Researcher: The site on this target, bacterial holo-[acyl-carrier-protein] synthase, mixes exposed hydrophobic side chains with many charged ones, largely on helices. How can a nanobody cover the greasy parts while satisfying the charges around them?

The target sequence is: MIIGVGTDLVEIARIAQSIERLGERFIDRILTAAEKERWSEISNLEKANSFVAKRFAAKEAAVKALGTGIGLGVSFQHFNVSNLPSGQPVLTVDESIIARYDFPVSWHLSLTDEKAYAQAFVILESK

The starting nanobody is: QVQLVESGGGSVQAGGSLRLSCAASGYTSSTKSMGWFRQAPGKEREGVAALITKSGRTYYADSVKGRFTVSLDNAKNTVYLQMNSLKPEDTALYYCAATKRYYGPSLSPSDIDYWGQGTQVTVSA

The predicted pose of the binder on its target:
Amino acid sequence: MIIGVGTDLVEIARIAQSIERLGERFIDRILTAAEKERWSEISNLEKANSFVAKRFAAKEAAVKALGTGIGLGVSFQHFNVSNLPSGQPVLTVDESIIARYDFPVSWHLSLTDEKAYAQAFVILESK
Amino acid sequence: QVQLVESGGGSVQAGGSLRLSCAASGYTSSTKSMGWFRQAPGKEREGVAALITKSGRTYYADSVKGRFTVSLDNAKNTVYLQMNSLKPEDTALYYCAATKRYYGPSLSPSDIDYWGQGTQVTVSA
């Protein structure tokens, strides 16, 4: 059963501007330690900015599927985006968020980007 | 601790080129970002160029984009600044900088852990 659906569309230039203005403080707000390590390994600036924009969009979409918004015990740090060897994105959600449900849940994530934008789509469902 | 030693400064006519070098020594594996700052007489120290040491990803001040290139030779622990199409406005004392943070994105001097002594660059009209 689908519990929630979320989508988010992010202008990559706005993410790039936030990184330029705030530096590591912005990165630390959005990315987990594991994601930050991956971000630091990307040599191309446009790809590095898109990487952050995709994670921002994914976490905004996840929060929309959850129905809560950021705040009141929910932060960007509760969500982690990784990839399978195939490149498929995987959303991992902190136990404190999942504990809200009396039943097991599944998170599904799709990510894409186009020149100026990153987009995420998240489905939260009961197993 | 990290020690930074700059070299390659000097005098050149407008339109010319110089290459600065900064040899890093000590616990250099702890540095996440390295770069270059400059200070002209009567002005505050400003960021010029930086890179993230792991990936080599670079950042530049708008005033030098397209003219300056920062690079790192990991085998020598040496960061370079290739300065082309030099202008009299580029005249300054140039400092090598290193930090344990991912500094490059903001080019802010407040995040720097280690400074070199500086090397003078003078560009005549």

Modeller: All structures and outcomes here come from computation, with none measured at the bench. Numbering is sequential along each chain, without an antibody scheme. Each mutant is compared with the parent, the best design so far, and replacements are always in the nanobody.

Researcher: What happens with Ser33Thr, Pro105Leu and Leu107Phe together?

Modeller: They give a predicted loss. In CDR3, Pro105 rests on the target's Ile19 and Trp39, whereas leucine only grazes its Glu20. Positions 33 and 107 make no lasting contact either way. The lost packing may matter, but the replacements cannot be judged separately.

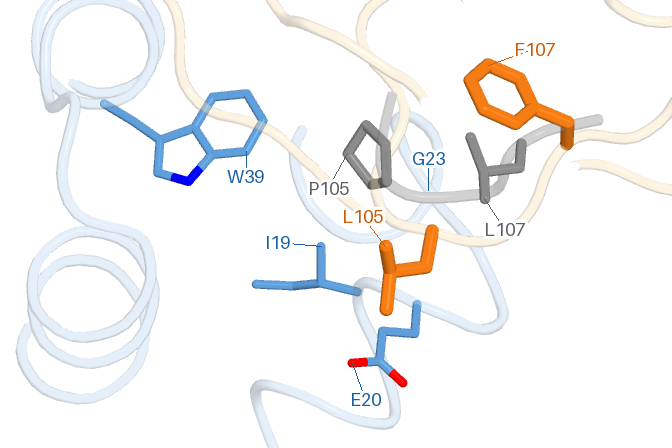
Pro105Leu and Leu107Phe near the target's Ile19, Glu20 and Trp39, with old side chains gray, new ones orange and target residues blue. The close-ups each come from a single predicted structure, whose polar contacts are dashed; the discussion ignores those that don't recur across predictions.

Researcher: And Ile52Trp, in CDR2?

Modeller: The predicted loss is large. Ile52 lies against the target's Trp39, and the mutant has no reliable binding pose. An indole may be too bulky for that space.

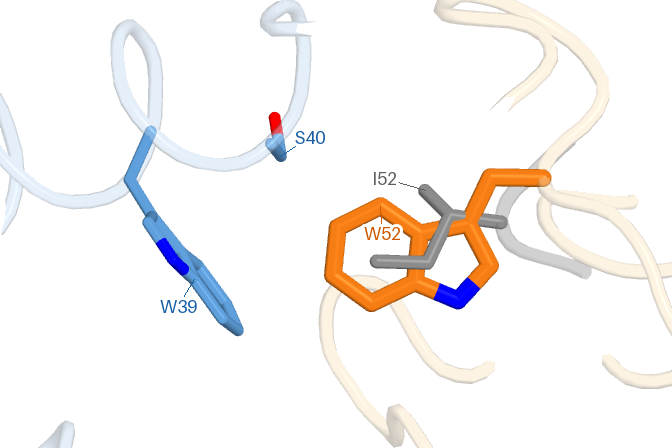
Ile52Trp beside the target's Trp39 and Ser40.

Researcher: How does Arg101Gln fare?

Modeller: It is a predicted loss. Arg101, in CDR3, forms a salt bridge with the target's Glu24. Glutamine still touches that residue but has no charge to pair with it. The nanobody's Ser55, Tyr102 and Pro105 also lose contacts, so the arginine may help seat its neighbours.

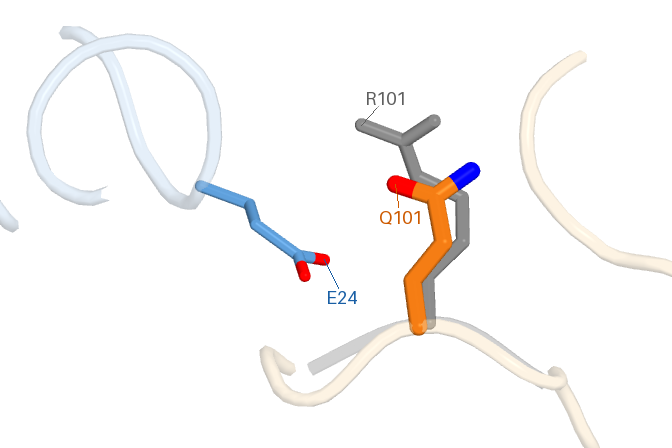
Arg101Gln beside the target's Glu24.

Researcher: What about Thr31Ile, Tyr103Met and Gly104Phe?

Modeller: This mutant brings a predicted gain and becomes the parent. Gly104 has no steady contact, but phenylalanine packs against the target's Ile19, Gly23, Glu24 and Trp39, taking over hydrophobic surface from Pro105. Positions 31 and 103 remain out of contact. The nanobody's Ser106 gains a hydrogen bond to the backbone of the target's Glu20, and framework Lys65 pairs with that glutamate, though Asp62 brings a like charge close. The ring looks important, but this mutant alone cannot establish that.

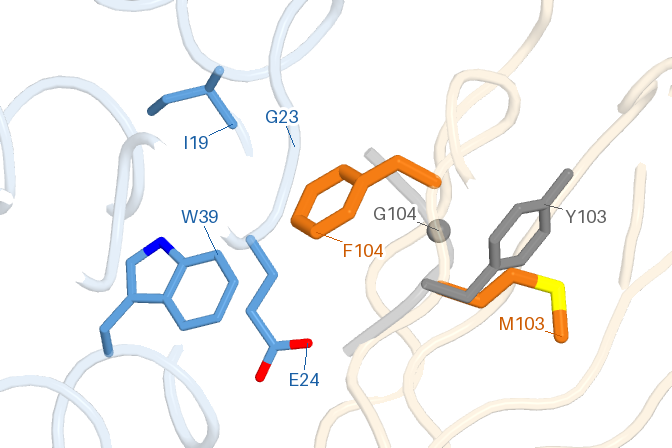
Gly104Phe and Tyr103Met with the target's Ile19, Gly23, Glu24 and Trp39.

Researcher: What does Phe104Gly do on its own?

Modeller: It causes a large predicted loss, which isolates the ring's contribution. Glycine leaves the patch, and Pro105 returning to the target's Ile19 does not compensate. The nanobody's Ile52 also loses the target's Trp39, and the Lys65 salt bridge goes. Phe104 appears to anchor much of the interface.

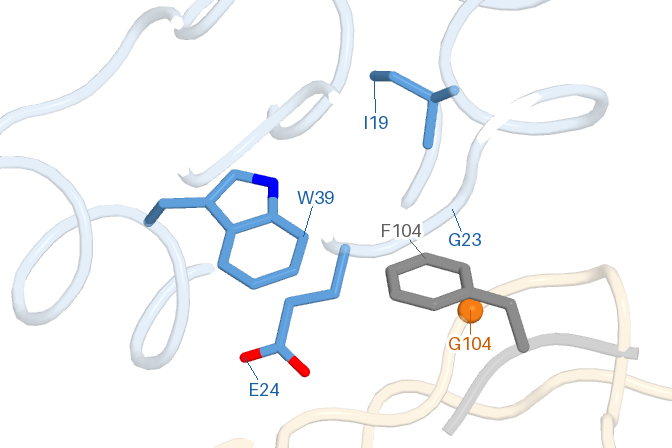
Phe104Gly with the target's Ile19, Gly23, Glu24 and Trp39.

Researcher: Would an aromatic ring suit position 101, as Arg101Phe?

Modeller: A large loss is predicted. The salt bridge to the target's Glu24 disappears and the ring scarcely reaches it. A nonpolar group is probably a poor partner for that carboxylate.

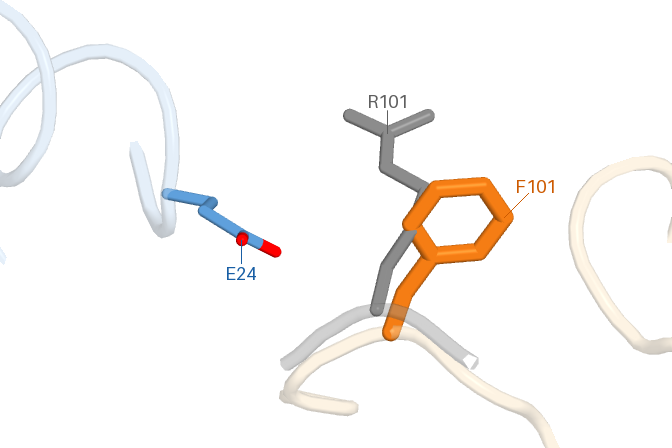
Arg101Phe beside the target's Glu24.

Researcher: And next door, Tyr102Thr?

Modeller: That comes out as a predicted loss. Tyr102 spreads across the target's Glu24, Lys36, Trp39 and Ser40. Threonine keeps the backbone hydrogen bond to Glu24 and adds a side-chain one, but no longer reaches Lys36 or Ser40. Broad coverage seems worth more than the added bond.

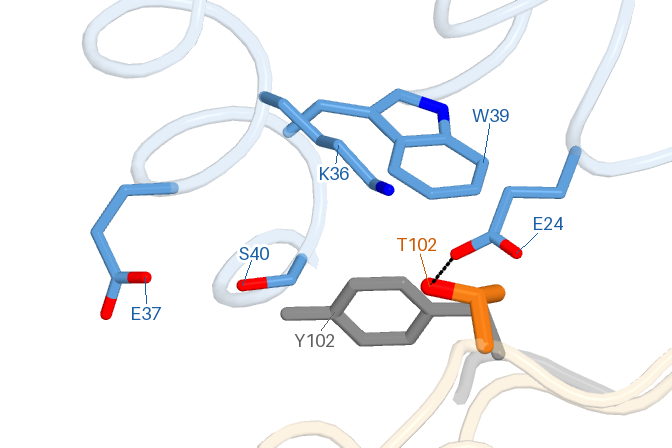
Tyr102Thr with the target's Glu24, Lys36, Trp39 and Ser40.

Researcher: What follows from Tyr59Phe, in CDR2?

Modeller: A large predicted loss, although only a hydroxyl is removed. Tyr59 leans on the target's Leu45, and phenylalanine does not hold that contact. The nanobody's Asp62 and Lys65 also part from the target's Glu20. No hydrogen bond from the hydroxyl to the target is apparent, so the contacts leave its importance unexplained.

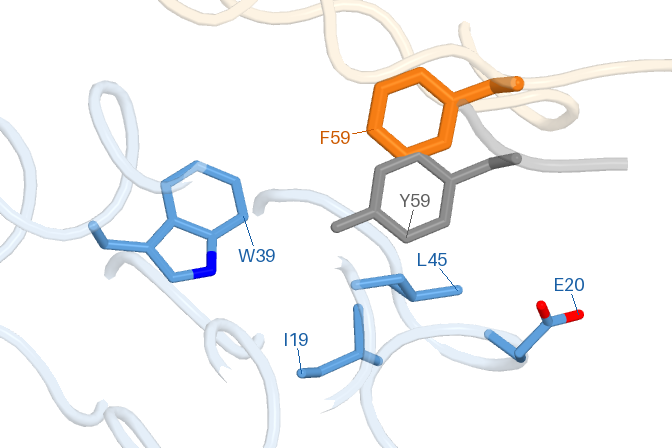
Tyr59Phe with the target's Glu20, Trp39 and Leu45.

Researcher: How do Arg57Met, Arg101Lys and Phe104Met do in combination?

Modeller: Together they produce a large predicted loss. Arg57, in CDR2, hydrogen-bonds to the backbone of the target's Trp39 and Ile42 while lying along Trp39, Leu45 and Ala48. Methionine touches Ser43 and Leu45 but cannot donate those bonds. Lys101 only brushes the target's Glu24 despite its positive charge, and Met104 makes no stable contact. No single replacement can take the blame.

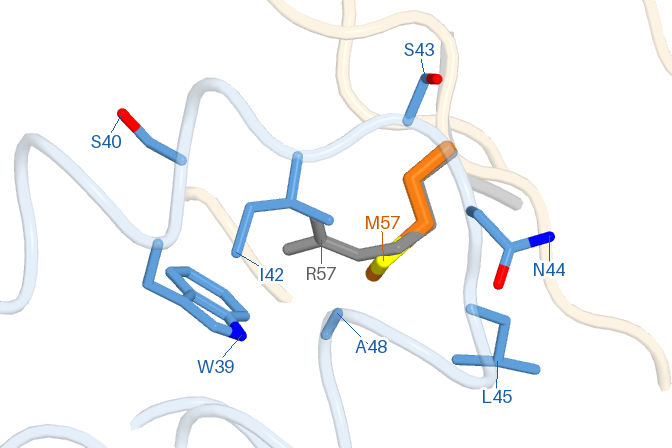
Arg57Met with the target's Trp39, Ile42, Ser43, Leu45 and Ala48.

Researcher: What is the effect of Ser106Asp?

Modeller: The prediction is a large loss. In this parent, Ser106 hydrogen-bonds to the backbone of the target's Glu20 and Arg21, and aspartate hardly meets either. A carboxylate cannot donate to backbone carbonyls as a hydroxyl can, and Glu20 may also repel it.

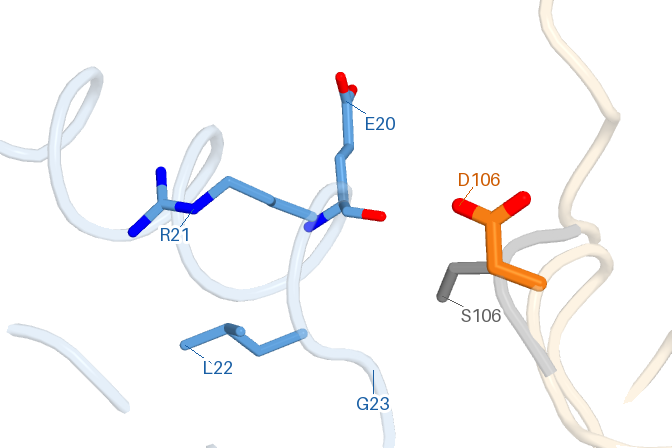
Ser106Asp beside the target's Glu20 and Arg21.

Researcher: And Ser55Asp with Arg57Leu and Arg101Tyr?

Modeller: They amount to a large predicted loss, with no trustworthy pose. In the parent, Ser55 hydrogen-bonds to the backbone of the target's Ser40 and touches Glu41. Placing an acid there while removing both arginines plausibly suits this acidic surface badly, though the individual effects are unresolved.

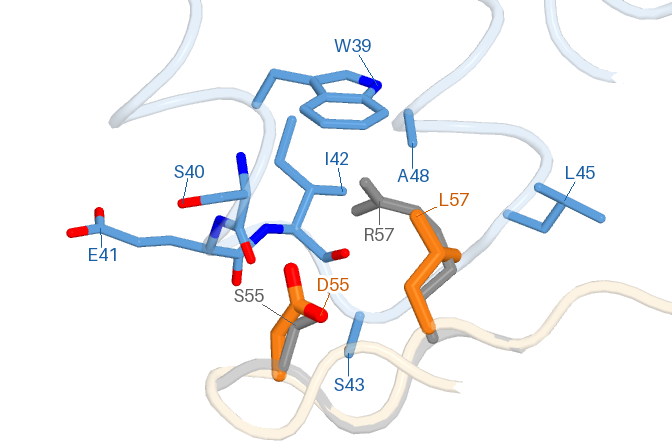
Arg57Leu and Ser55Asp, laid onto the parent's pose, with the target's Trp39, Ser40, Glu41, Ile42 and Leu45.

Researcher: What about Lys54Ser?

Modeller: It registers a predicted loss. Lys54, in CDR2, forms salt bridges with the target's Glu37 and Glu41. Serine finds a hydrogen bond to the backbone of the target's Ser40, which apparently does not make up for the missing charge.

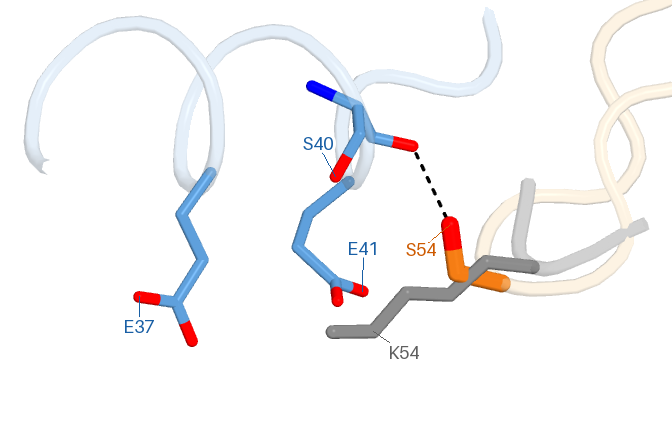
Lys54Ser with the target's Glu37, Ser40 and Glu41.

Researcher: How does Tyr59Leu compare with the parent?

Modeller: It shows a large predicted loss. The tyrosine's contact with the target's Leu45 gives way to an uncertain pose. Since phenylalanine also loses here, hydrophobicity alone seems insufficient, and the whole phenol may be needed.

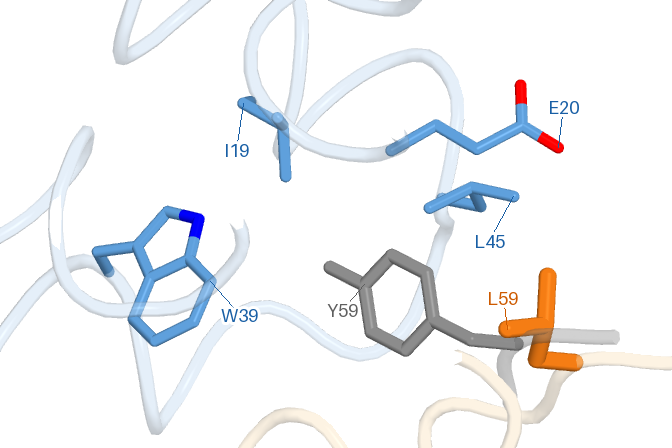
Tyr59Leu with the target's Glu20, Trp39 and Leu45.

Researcher: And Ser55Arg?

Modeller: Here the loss is predicted to be large. The mutant cannot be placed with confidence, even though a positive charge might seem to suit the target's Glu41. Serine sits close against the backbone of the target's Ser40, perhaps leaving little room for anything larger.

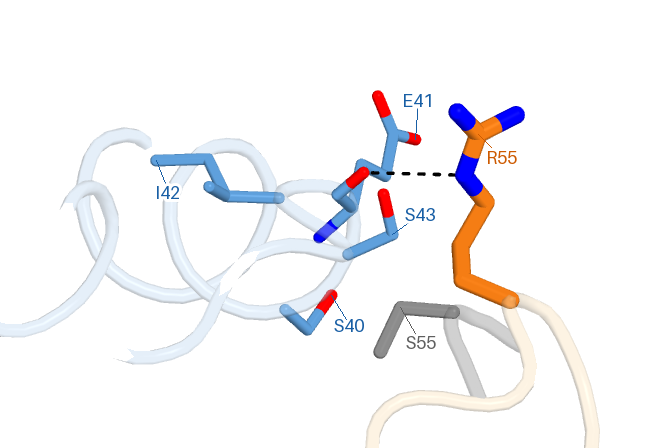
Ser55Arg with the target's Ser40, Glu41, Ile42 and Ser43.

Researcher: What does Arg57Phe give alone?

Modeller: A large predicted loss, with the binding mode unresolved. A ring could in principle cover the target's Trp39 and Leu45, but offers no hydrogen bonds to the backbone of Trp39 and Ile42. Arginine probably fits because it combines a long packing surface with a donor tip.

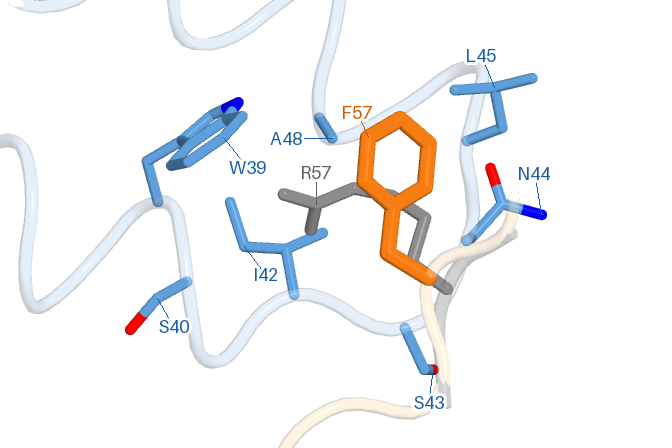
Arg57Phe, laid onto the parent's pose, with the target's Trp39, Ile42, Leu45 and Ala48.

Researcher: What happens with Ile52Phe?

Modeller: It earns a predicted gain and is carried forward as the parent. Both side chains contact the target's Trp39, so the contacts alone do not explain the difference. A phenyl ring may cover that indole better than isoleucine while avoiding the bulk of tryptophan, which was tested in an earlier parent.

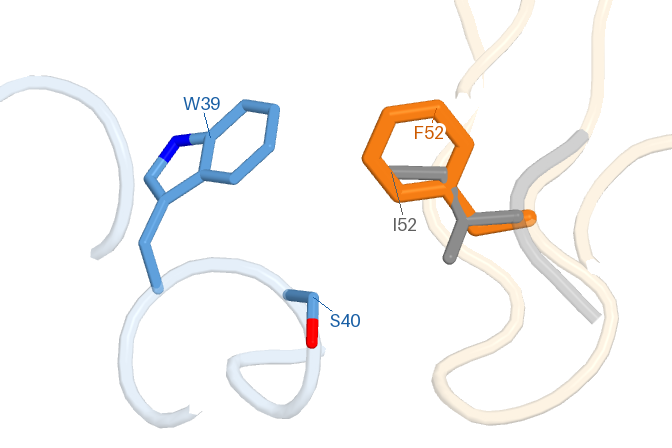
Ile52Phe beside the target's Trp39 and Ser40.

Researcher: And Leu107Ser, in CDR3?

Modeller: The result is a predicted gain, making this the new parent. Neither residue steadily touches the target, so the effect is presumably indirect, perhaps through the loop's shape. The nanobody's Arg101 now packs against the target's Glu24 and adds a salt bridge to Asp28, while Ser106 settles against the target's Arg21. Lys54 gives up its pairing with the target's Glu37.

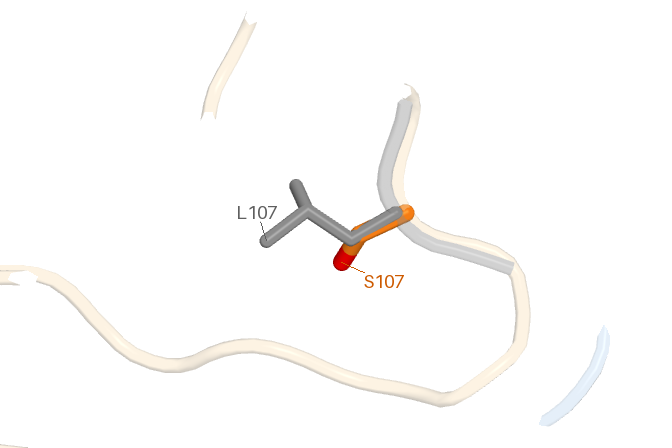
Leu107Ser, with no target residue close enough to be drawn.

Researcher: How does Tyr102Lys fare?

Modeller: It incurs a large predicted loss. Tyr102 covers the target's Glu24, Lys36, Trp39 and Ser40, and now hydrogen-bonds to Ser40. Lysine contacts only Glu24, and the recent contacts of Arg101 with the target's Asp28 and of Ser106 with its Arg21 slip away. As with threonine, the missing ring is the likely cause, and the target's Lys36 may also repel the new charge.

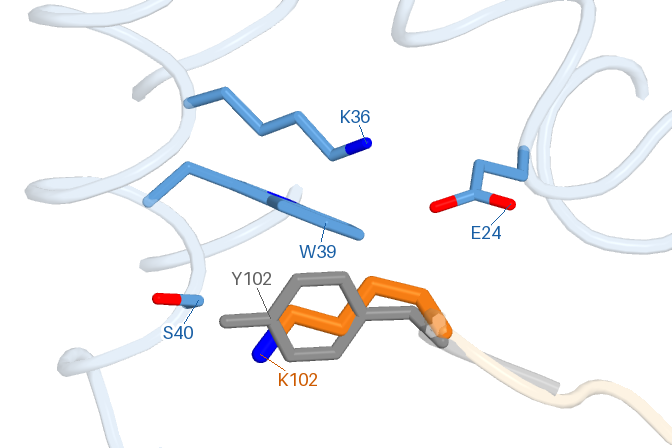
Tyr102Lys with the target's Glu24, Lys36, Trp39 and Ser40.

Researcher: Which design is best overall?

Modeller: The one carrying Thr31Ile, Ile52Phe, Tyr103Met, Gly104Phe and Leu107Ser. It shows a large predicted gain over the start, with a confidently modelled interface, though whether it really binds is unknown.

Its sequence is: QVQLVESGGGSVQAGGSLRLSCAASGYTSSIKSMGWFRQAPGKEREGVAALFTKSGRTYYADSVKGRFTVSLDNAKNTVYLQMNSLKPEDTALYYCAATKRYMFPSSSPSDIDYWGQGTQVTVSA

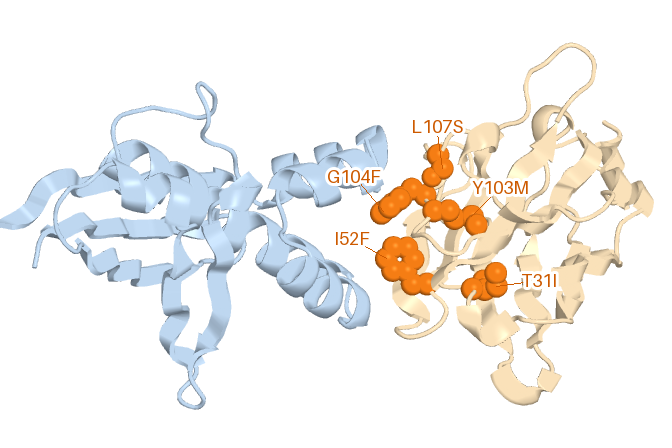
The final complex, with the target pale blue, the nanobody pale orange and side chains that differ from the start as orange spheres.

Researcher: So what does this target want from a binder?

Modeller: The predictions favor aromatic rings around the target's Trp39, supplied by Phe52, Tyr102 and Phe104, the last also covering Ile19. They favor tyrosine at position 59 against the target's Leu45, and Arg57 for packing combined with backbone hydrogen bonds. Positive side chains should meet the target's acids, with Lys54 at Glu41 and Arg101 at Glu24 and Asp28. Small hydroxyl donors suit positions 55 and 106, against the target's backbone, and serine is preferred to leucine at 107, away from direct contact.

They disfavor tryptophan at 52, arginine at 55, an acid at 106, removing the charge at 54, 57 or 101, losing the ring at 102 or 104, and even dropping the hydroxyl at 59.